Student: The surface this nanobody covers is an acidic patch, formed by a helix, nearby strands and loops, on a DUF3107 family protein from Actinomycetota.

The target sequence is: MSDKLKAVIQLKGTSKEYTLEIENKSNFLEEIKIAIKENDIFEFSDDEGEYAIIGASISSIEFINPEGEKKAGF

The starting nanobody, numbered sequentially rather than by an antibody scheme, is: DVQLVESGGGSVQAGGSLRLSCAASGRTSSLRSVAWFRQAPGKEREFVVAIWLRIGSTSYADSVKGRFTISVDNAKDTVYLQMNSLKPEDTAVYYCAANPRYNADYSKARYWGLGTQVTVSS

A model of the two together, with the target as the first chain:
């Protein structure tokens, strides 16, 4: 119901981005660090599907506050 | 795959305590999160608490904060829910849910137990 905090994952060597809802930045970043350190796959899901990305392919992460993507009536 | 079995439910007077267990079997090392949900008759299932297994962070519904505590015994692949200061409104079937993927919506968990009944009399 309420808007949630989101993260945008950008991959190396491409303009491909993944956007997902996250509970909080700290929890999410620790999962990402594990995927990068262990040369592992970060698996996540949303209402539209299930996804897997290679942790080492992540180039950047942007956080979007709940009101940053949606505007009331505008 | 993973199977979840809840236990520890029962009847107790208001103000009492119960400890629920969620025993996991199968490919349990793949799990990222475990959550407890509860459902009272005629109501929608509601979130109670979740824990992120690799980092230990927890999230509690406001209605149970300070009264309920989630914990994990990795050696037994078991998650516990300690419920203190129980109230009649805590009466429900309690479900354990687990997800092998990052998803902030705990209700989308991949694995669910069959539930254990908790009844709190006034």
């Amino acid at each position: 119901m309420s808007d949630k905090l989101k993260a945008v994952i950008q991959l190396k060597g491409t303009s491909k981005e993944y956007t997902l809802e996250i509970e909080n930045k700290s929890n999410f970043l620790e999962e990402i660090k594990i995927a990068i350190k262990e040369n592992d796959i970060f698996e996540f899901s949303d209402d539209e599907g299930e996804y897997a990305i290679i942790g080492a392919s992540i180039s950047s992460i942007e956080f979007i506050n709940p009101e940053g993507e949606k505007k009331a009536g505008f | 795959d993973v199977q979840l079995v809840e236990s520890g439910g029962g009847s107790v007077q208001a103000g009492g305590s119960l400890r629920l267990s969620c025993a996991a079997s199968g490919r349990t090392s793949s799990l990222r999160s475990v959550a407890w949900f509860r459902q009272a008759p005629g109501k929608e299932r509601e979130f109670v608490v979740a824990i992120w297994l690799r980092i230990g962070s927890t999230s509690y519904a406001d209605s149970v904060k300070g009264r309920f505590t989630i914990s994990v015994d990795n050696a037994k692949d078991t998650v516990y829910l300690q419920m203190n200061s129980l109230k009649p409104e805590d009466t429900a079937v309690y479900y354990c849910a687990a997800n092998p993927r990052y998803n902030a919506d705990y209700s989308k968990a991949r694995y669910w137990g069959l539930g254990t009944q908790v009844t709190v009399s006034s």

How do they meet?

Tutor: The binder's CDR2 lies against the helix, while CDR3 reaches between helix and strands. Every structure and effect here comes from prediction, not measurement. Each variant is compared with the reference, meaning the best design so far.

Student: Does the Y102W variant, in CDR3, gain or lose affinity?

Tutor: It is predicted to lose affinity. The binder's Tyr102 nestles among the target's Leu20, Ile22, Phe28, Glu31, Phe42 and Phe44, and hydrogen-bonds to Asn27 and the Glu23 backbone. Tryptophan yields no reliable pose, perhaps because it is too bulky for this pocket.

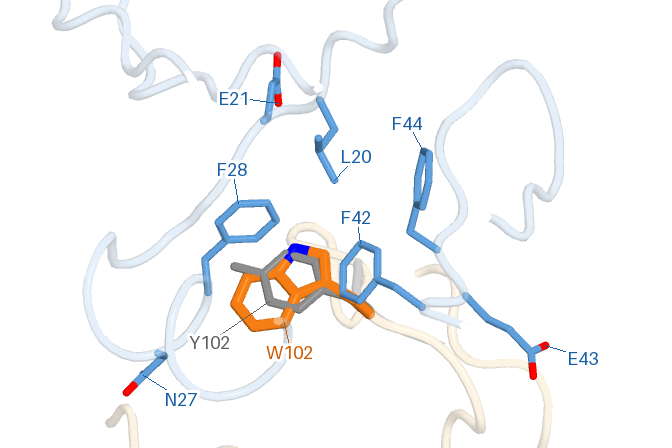
Y102W near target Leu20, Phe28 and Phe44, with the old side chain gray, the new one orange and target residues blue. The close-ups each come from a single predicted structure, whose polar contacts are dashed; the description keeps to bonds found in a majority of the models.

Student: Is Y102N a better binder than the reference?

Tutor: No, a poorer one is predicted, with no dependable placement. Asparagine can hydrogen-bond, but is probably too small and polar to replace a ring among hydrophobic residues.

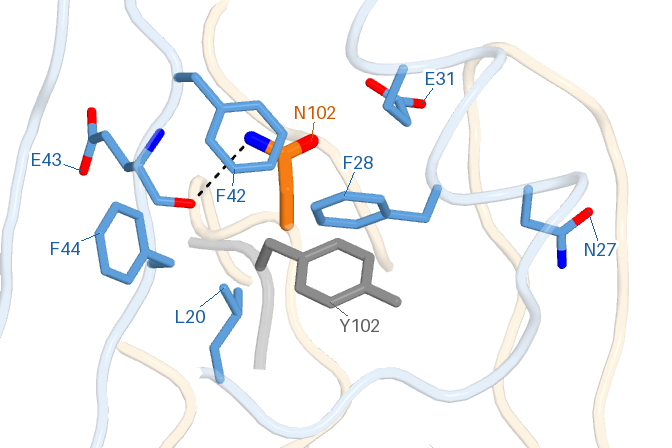
Y102N near target Phe28, Phe42 and Phe44.

Student: Does I55R, in CDR2, bind more poorly?

Tutor: Yes, in the model. The binder's Ile55 rests on Asn27 and Glu30 of the target helix. Arginine looks suited to a glutamate neighbour, yet the pose becomes uncertain, suggesting that compact packing matters more here than charge.

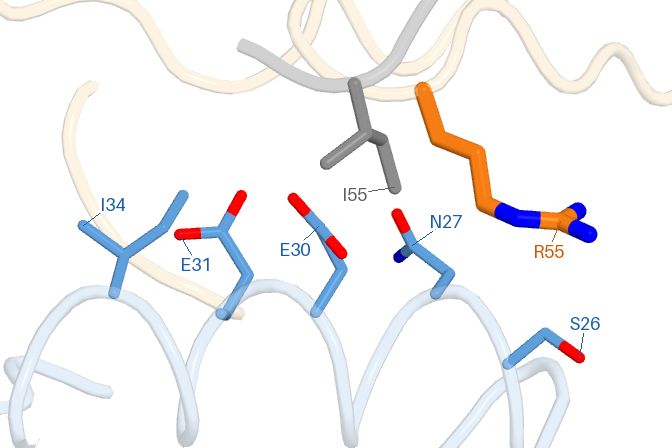
I55R near target Asn27, Glu30 and Glu31.

Student: Does S59T, also in CDR2, favour or disfavour binding?

Tutor: It is predicted to do neither. Threonine keeps serine's hydrogen bond to the target's Glu23 and adds some packing against it, without evident benefit. Ser59 stays.

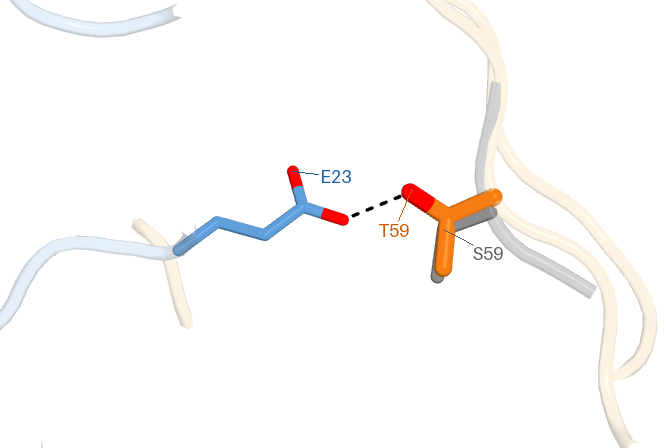
S59T beside target Glu23.

Student: With S57P in CDR2 and R101W in CDR3, does the nanobody bind more tightly?

Tutor: No, modelled binding is weaker, and the pose is unreliable. The binder's Ser57 hydrogen-bonds to the target's Asn27, and its Arg101 forms salt bridges with Glu43 and Glu50. The mutations remove both the hydroxyl and the charge, so either could be responsible.

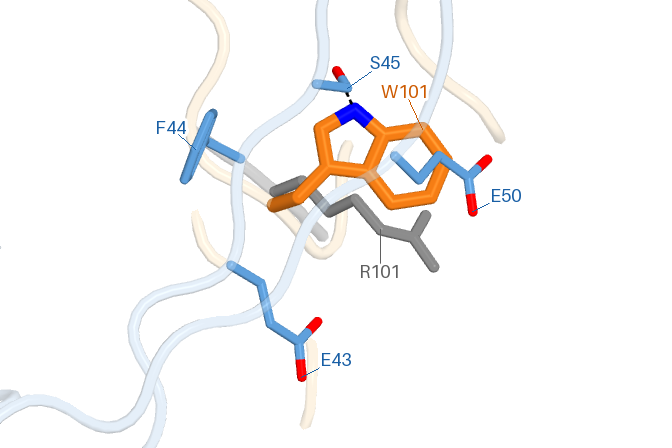
R101W near target Glu43, Phe44 and Glu50.

Student: Does R54S, in CDR2, gain or lose affinity?

Tutor: It loses a great deal of predicted affinity. The binder's Arg54 pairs with Glu31 and leans on Ile34 of the target helix. Serine probably reaches too little of that surface, and no convincing complex emerges.

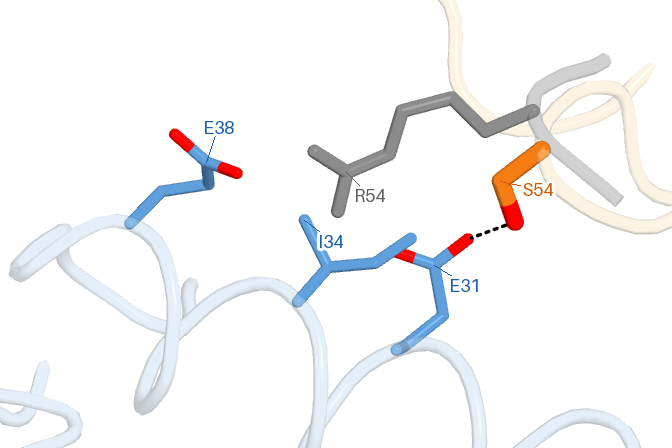
R54S near target Glu31, Ile34 and Glu38.

Student: Is the CDR3 variant with Y102M and N103H a better binder?

Tutor: No, it is predicted to be much poorer, without a trustworthy pose. Methionine removes the ring from the pocket, while histidine replaces an asparagine that hydrogen-bonds to the target's Ser45, including its backbone. Their effects can't be separated.

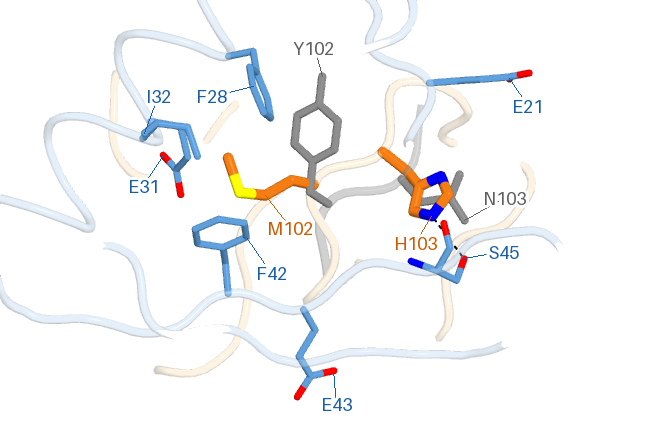
Y102M and N103H near target Phe28, Phe42 and Ser45.

Student: Does Y106F, further along CDR3, bind more poorly?

Tutor: No, it is expected to bind more strongly, and becomes the reference. The binder's Tyr106 both packs against and hydrogen-bonds to the target's Glu23, whereas phenylalanine only packs. The hydroxyl seems dispensable, though the contacts don't explain why removing it helps.

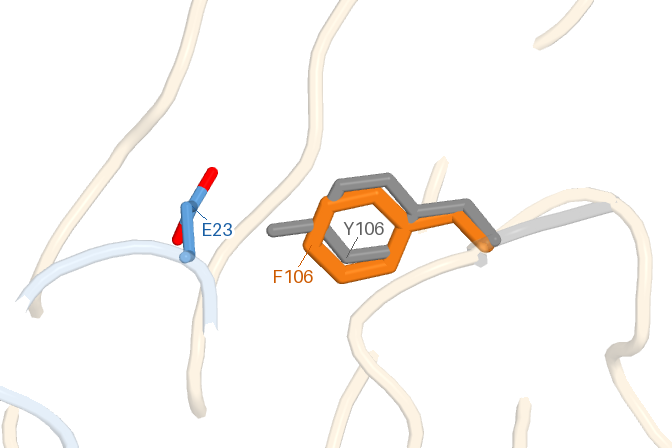
Y106F beside target Glu23.

Student: Does R32Y, in CDR1, favour or disfavour binding?

Tutor: It strongly favours predicted binding, and joins Y106F in the reference. The binder's Arg32 has no consistent target contact. Tyrosine lies against Glu31, Phe42 and Glu43 and hydrogen-bonds to the Glu43 backbone, so an idle position probably becomes an anchor. Meanwhile the binder's Arg54, paired with the target's Asp40 in the Y106F design, returns to Glu31.

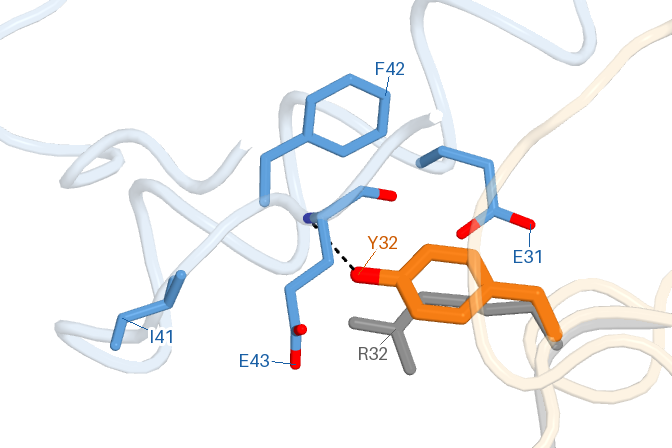
R32Y near target Glu31, Phe42 and Glu43.

Student: Does R54N bind more tightly than this reference?

Tutor: No, computed binding is far weaker, with no settled pose. Like serine, asparagine is short and neutral, and presumably replaces neither arginine's salt bridge to the target's Glu31 nor its packing on Ile34.

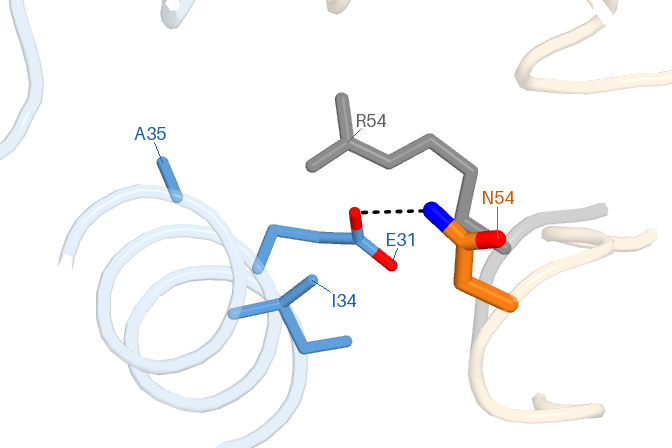
R54N near target Glu31, Ile34 and Ala35.

Student: Do W52R and R54F together, both in CDR2, gain or lose affinity?

Tutor: They gain predicted affinity, and both are carried forward. The binder's Trp52 hydrogen-bonds to the target's Glu23, whereas Arg52 forms salt bridges with Glu23 and Glu31. Phe54 gives up the old salt bridge but spreads over Glu31, Ile34, Ala35 and Glu38. Plausibly one takes over the charge pairing while the other covers the helix, though neither can be credited alone.

Elsewhere in the binder, Tyr32 trades packing on Glu31 for Ala35, Ala104 picks up Glu21, and Ser59 loses its hydrogen bond to Glu23.

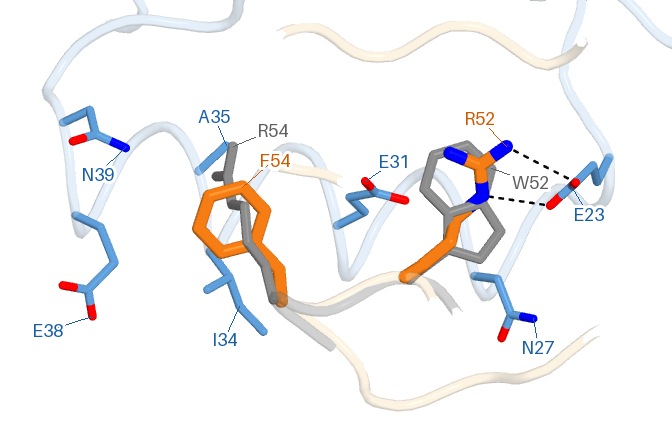
W52R and R54F near target Glu23, Glu31, Ile34 and Glu38.

Student: Is R101G a better binder than the new reference?

Tutor: No, a much poorer one is predicted. The binder's Arg101 lies along the target's Glu43, Phe44 and Glu50, forming a salt bridge with the last. Glycine only grazes Glu43 and Phe44, the nanobody shifts, and its Asn103 loses the hydrogen bond to the Ser45 backbone. The arginine may therefore also hold CDR3 in place.

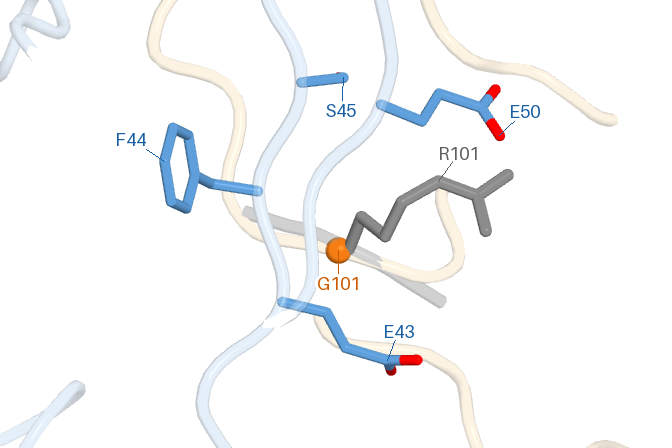
R101G near target Glu43, Phe44 and Glu50.

Student: Does F106K bind more poorly?

Tutor: Yes, far more poorly in the prediction, and no credible pose is found. Lysine could in principle pair with the target's Glu23, but the flat ring that rests there seems more useful than a flexible, charged chain.

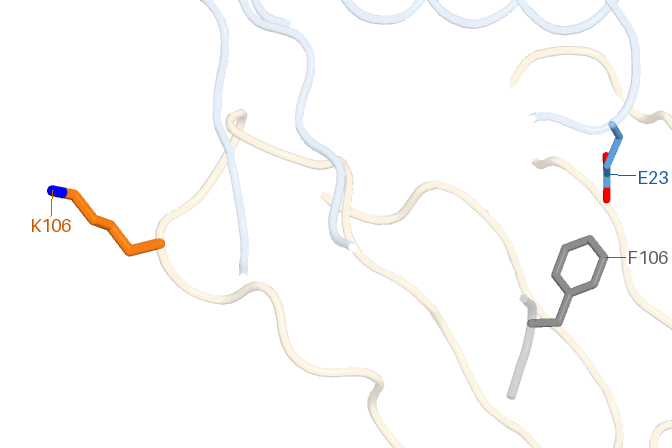
F106K laid onto the reference pose, beside target Glu23.

Student: Does combining R101Y with F106R favour or disfavour binding?

Tutor: It heavily disfavours modelled binding, leaving the placement uncertain. The binder loses both the charge facing the target's Glu50 and the ring on Glu23. Earlier variants suggest that either loss could hurt.

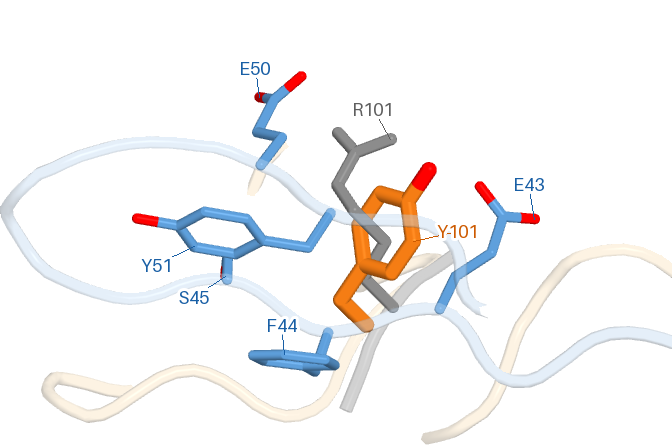
R101Y laid onto the reference pose, near target Glu43, Phe44 and Glu50.

Student: Does R52K bind more tightly?

Tutor: No, predicted binding is far weaker, with no reliable pose. Lysine keeps the charge, but arginine's longer reach and broad guanidinium group may be what lets it span the target's Glu23 and Glu31.

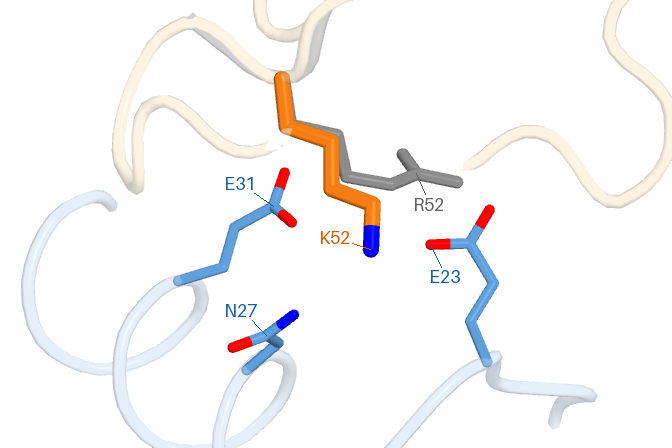
R52K laid onto the reference pose, near target Glu23, Asn27 and Glu31.

Student: Does the variant with F54V and I55K gain or lose affinity?

Tutor: It is expected to lose a lot, and has no dependable pose. Valine offers the target helix less surface than phenylalanine, and lysine replaces the isoleucine packed against Asn27, Glu30 and Glu31. Either or both could be the cause.

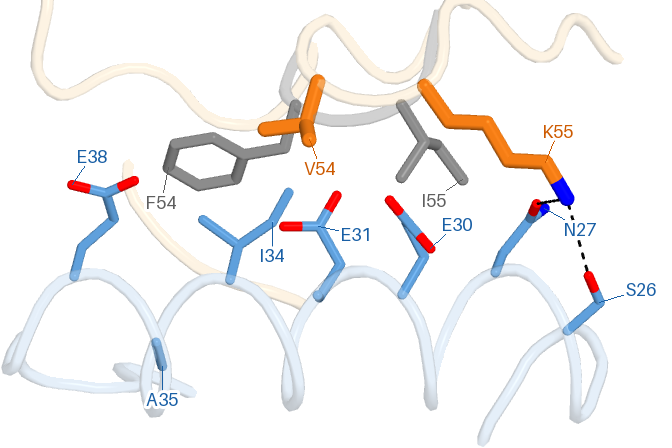
F54V and I55K near target Asn27, Glu30, Glu31 and Ile34.

Student: On the present reference, is I55R a better binder?

Tutor: No, it is computed to be much poorer, again without a convincing pose. Even with the target's Glu30 and Glu31 close by, the binder's branched, nonpolar isoleucine appears to fit better than a long cation.

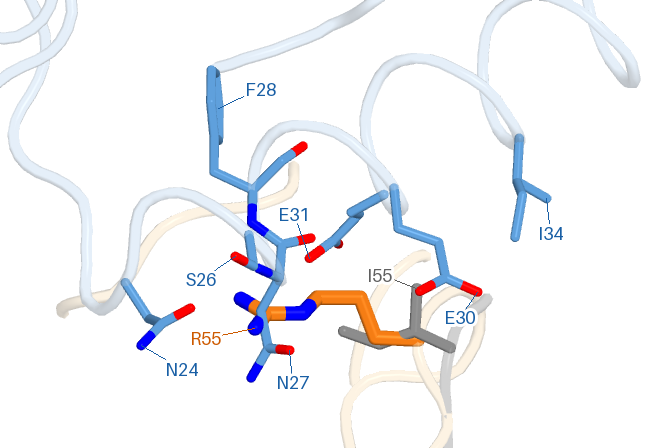
I55R laid onto the reference pose, near target Asn27, Glu30 and Glu31.

Student: Does F54W with Y102M bind more poorly?

Tutor: Yes, predicted binding falls sharply and the pose is in doubt. Tryptophan enlarges the ring on the target helix, while methionine removes the ring beside Phe28, Phe42 and Phe44. Other replacements of the binder's Tyr102 make methionine a suspect, but neither mutation is isolated.

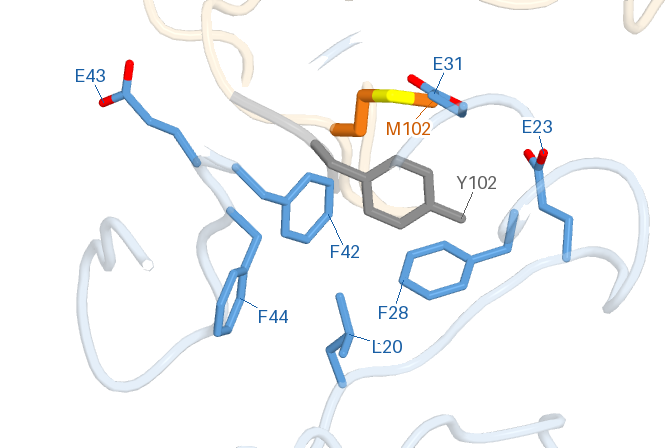
Y102M laid onto the reference pose, near target Phe28, Phe42 and Phe44.

Student: Does R52Y favour or disfavour binding?

Tutor: It greatly disfavours predicted binding, with no trustworthy placement. Tyrosine can't form arginine's salt bridges to the target's Glu23 and Glu31. The starting design manages with a neutral ring here, but it has Arg54 to pair with Glu31, which this variant lacks.

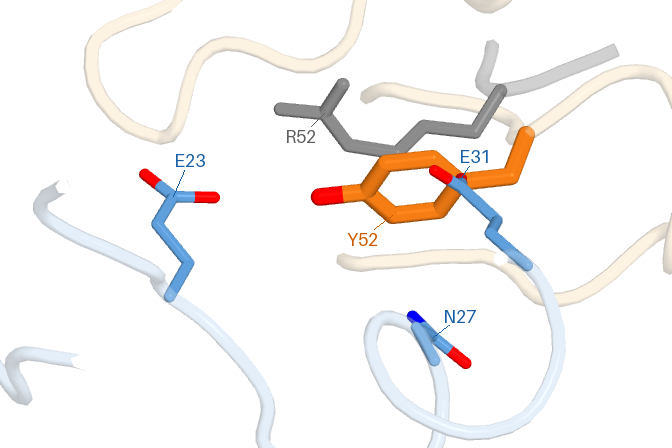
R52Y near target Glu23, Asn27 and Glu31.

Student: Which design is best overall?

Tutor: The one carrying R32Y, W52R, R54F and Y106F. It is predicted to bind far better than the start, with a confidently modelled interface.

Its sequence is: DVQLVESGGGSVQAGGSLRLSCAASGRTSSLYSVAWFRQAPGKEREFVVAIRLFIGSTSYADSVKGRFTISVDNAKDTVYLQMNSLKPEDTAVYYCAANPRYNADFSKARYWGLGTQVTVSS

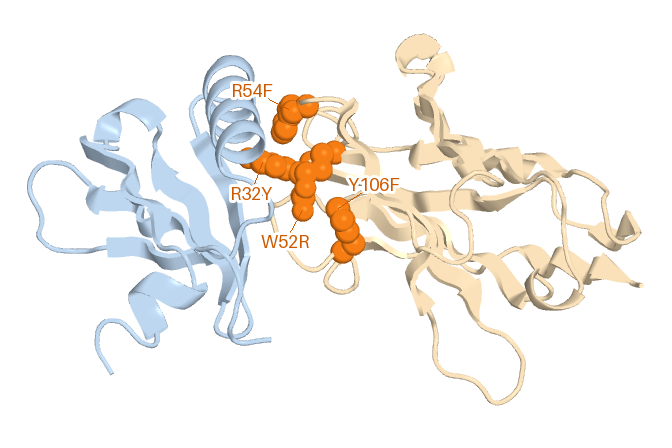
The final complex, with the target pale blue, the binder pale orange and side chains that differ from the start as orange spheres.

Student: What does this target want from a binder?

Tutor: The predictions favour well-fitted rings and precisely placed arginines. The binder's Tyr102 fills the hydrophobic pocket while its backbone hydrogen-bonds to the target's Glu43 and Ser45. Tyr32, the largest predicted gain, adds packing and a hydrogen bond at the strand. Phe54 and compact Ile55 cover the helix, and Phe106 rests on Glu23.

Arg52 suits the target's Glu23 and Glu31, though its benefit is seen only together with Phe54, and Arg101 suits Glu50. The binder's Asn103 and Lys108 add polar links to Ser45 and Asp47, but neither is varied alone. Position 59 tolerates serine or threonine.

The predictions argue against short polar residues at binder position 54, replacing Tyr102, and shortening or neutralising either arginine. They also discourage adding positive charge simply because the surface is acidic: at binder positions 55 and 106, nonpolar packing is favoured even beside glutamates.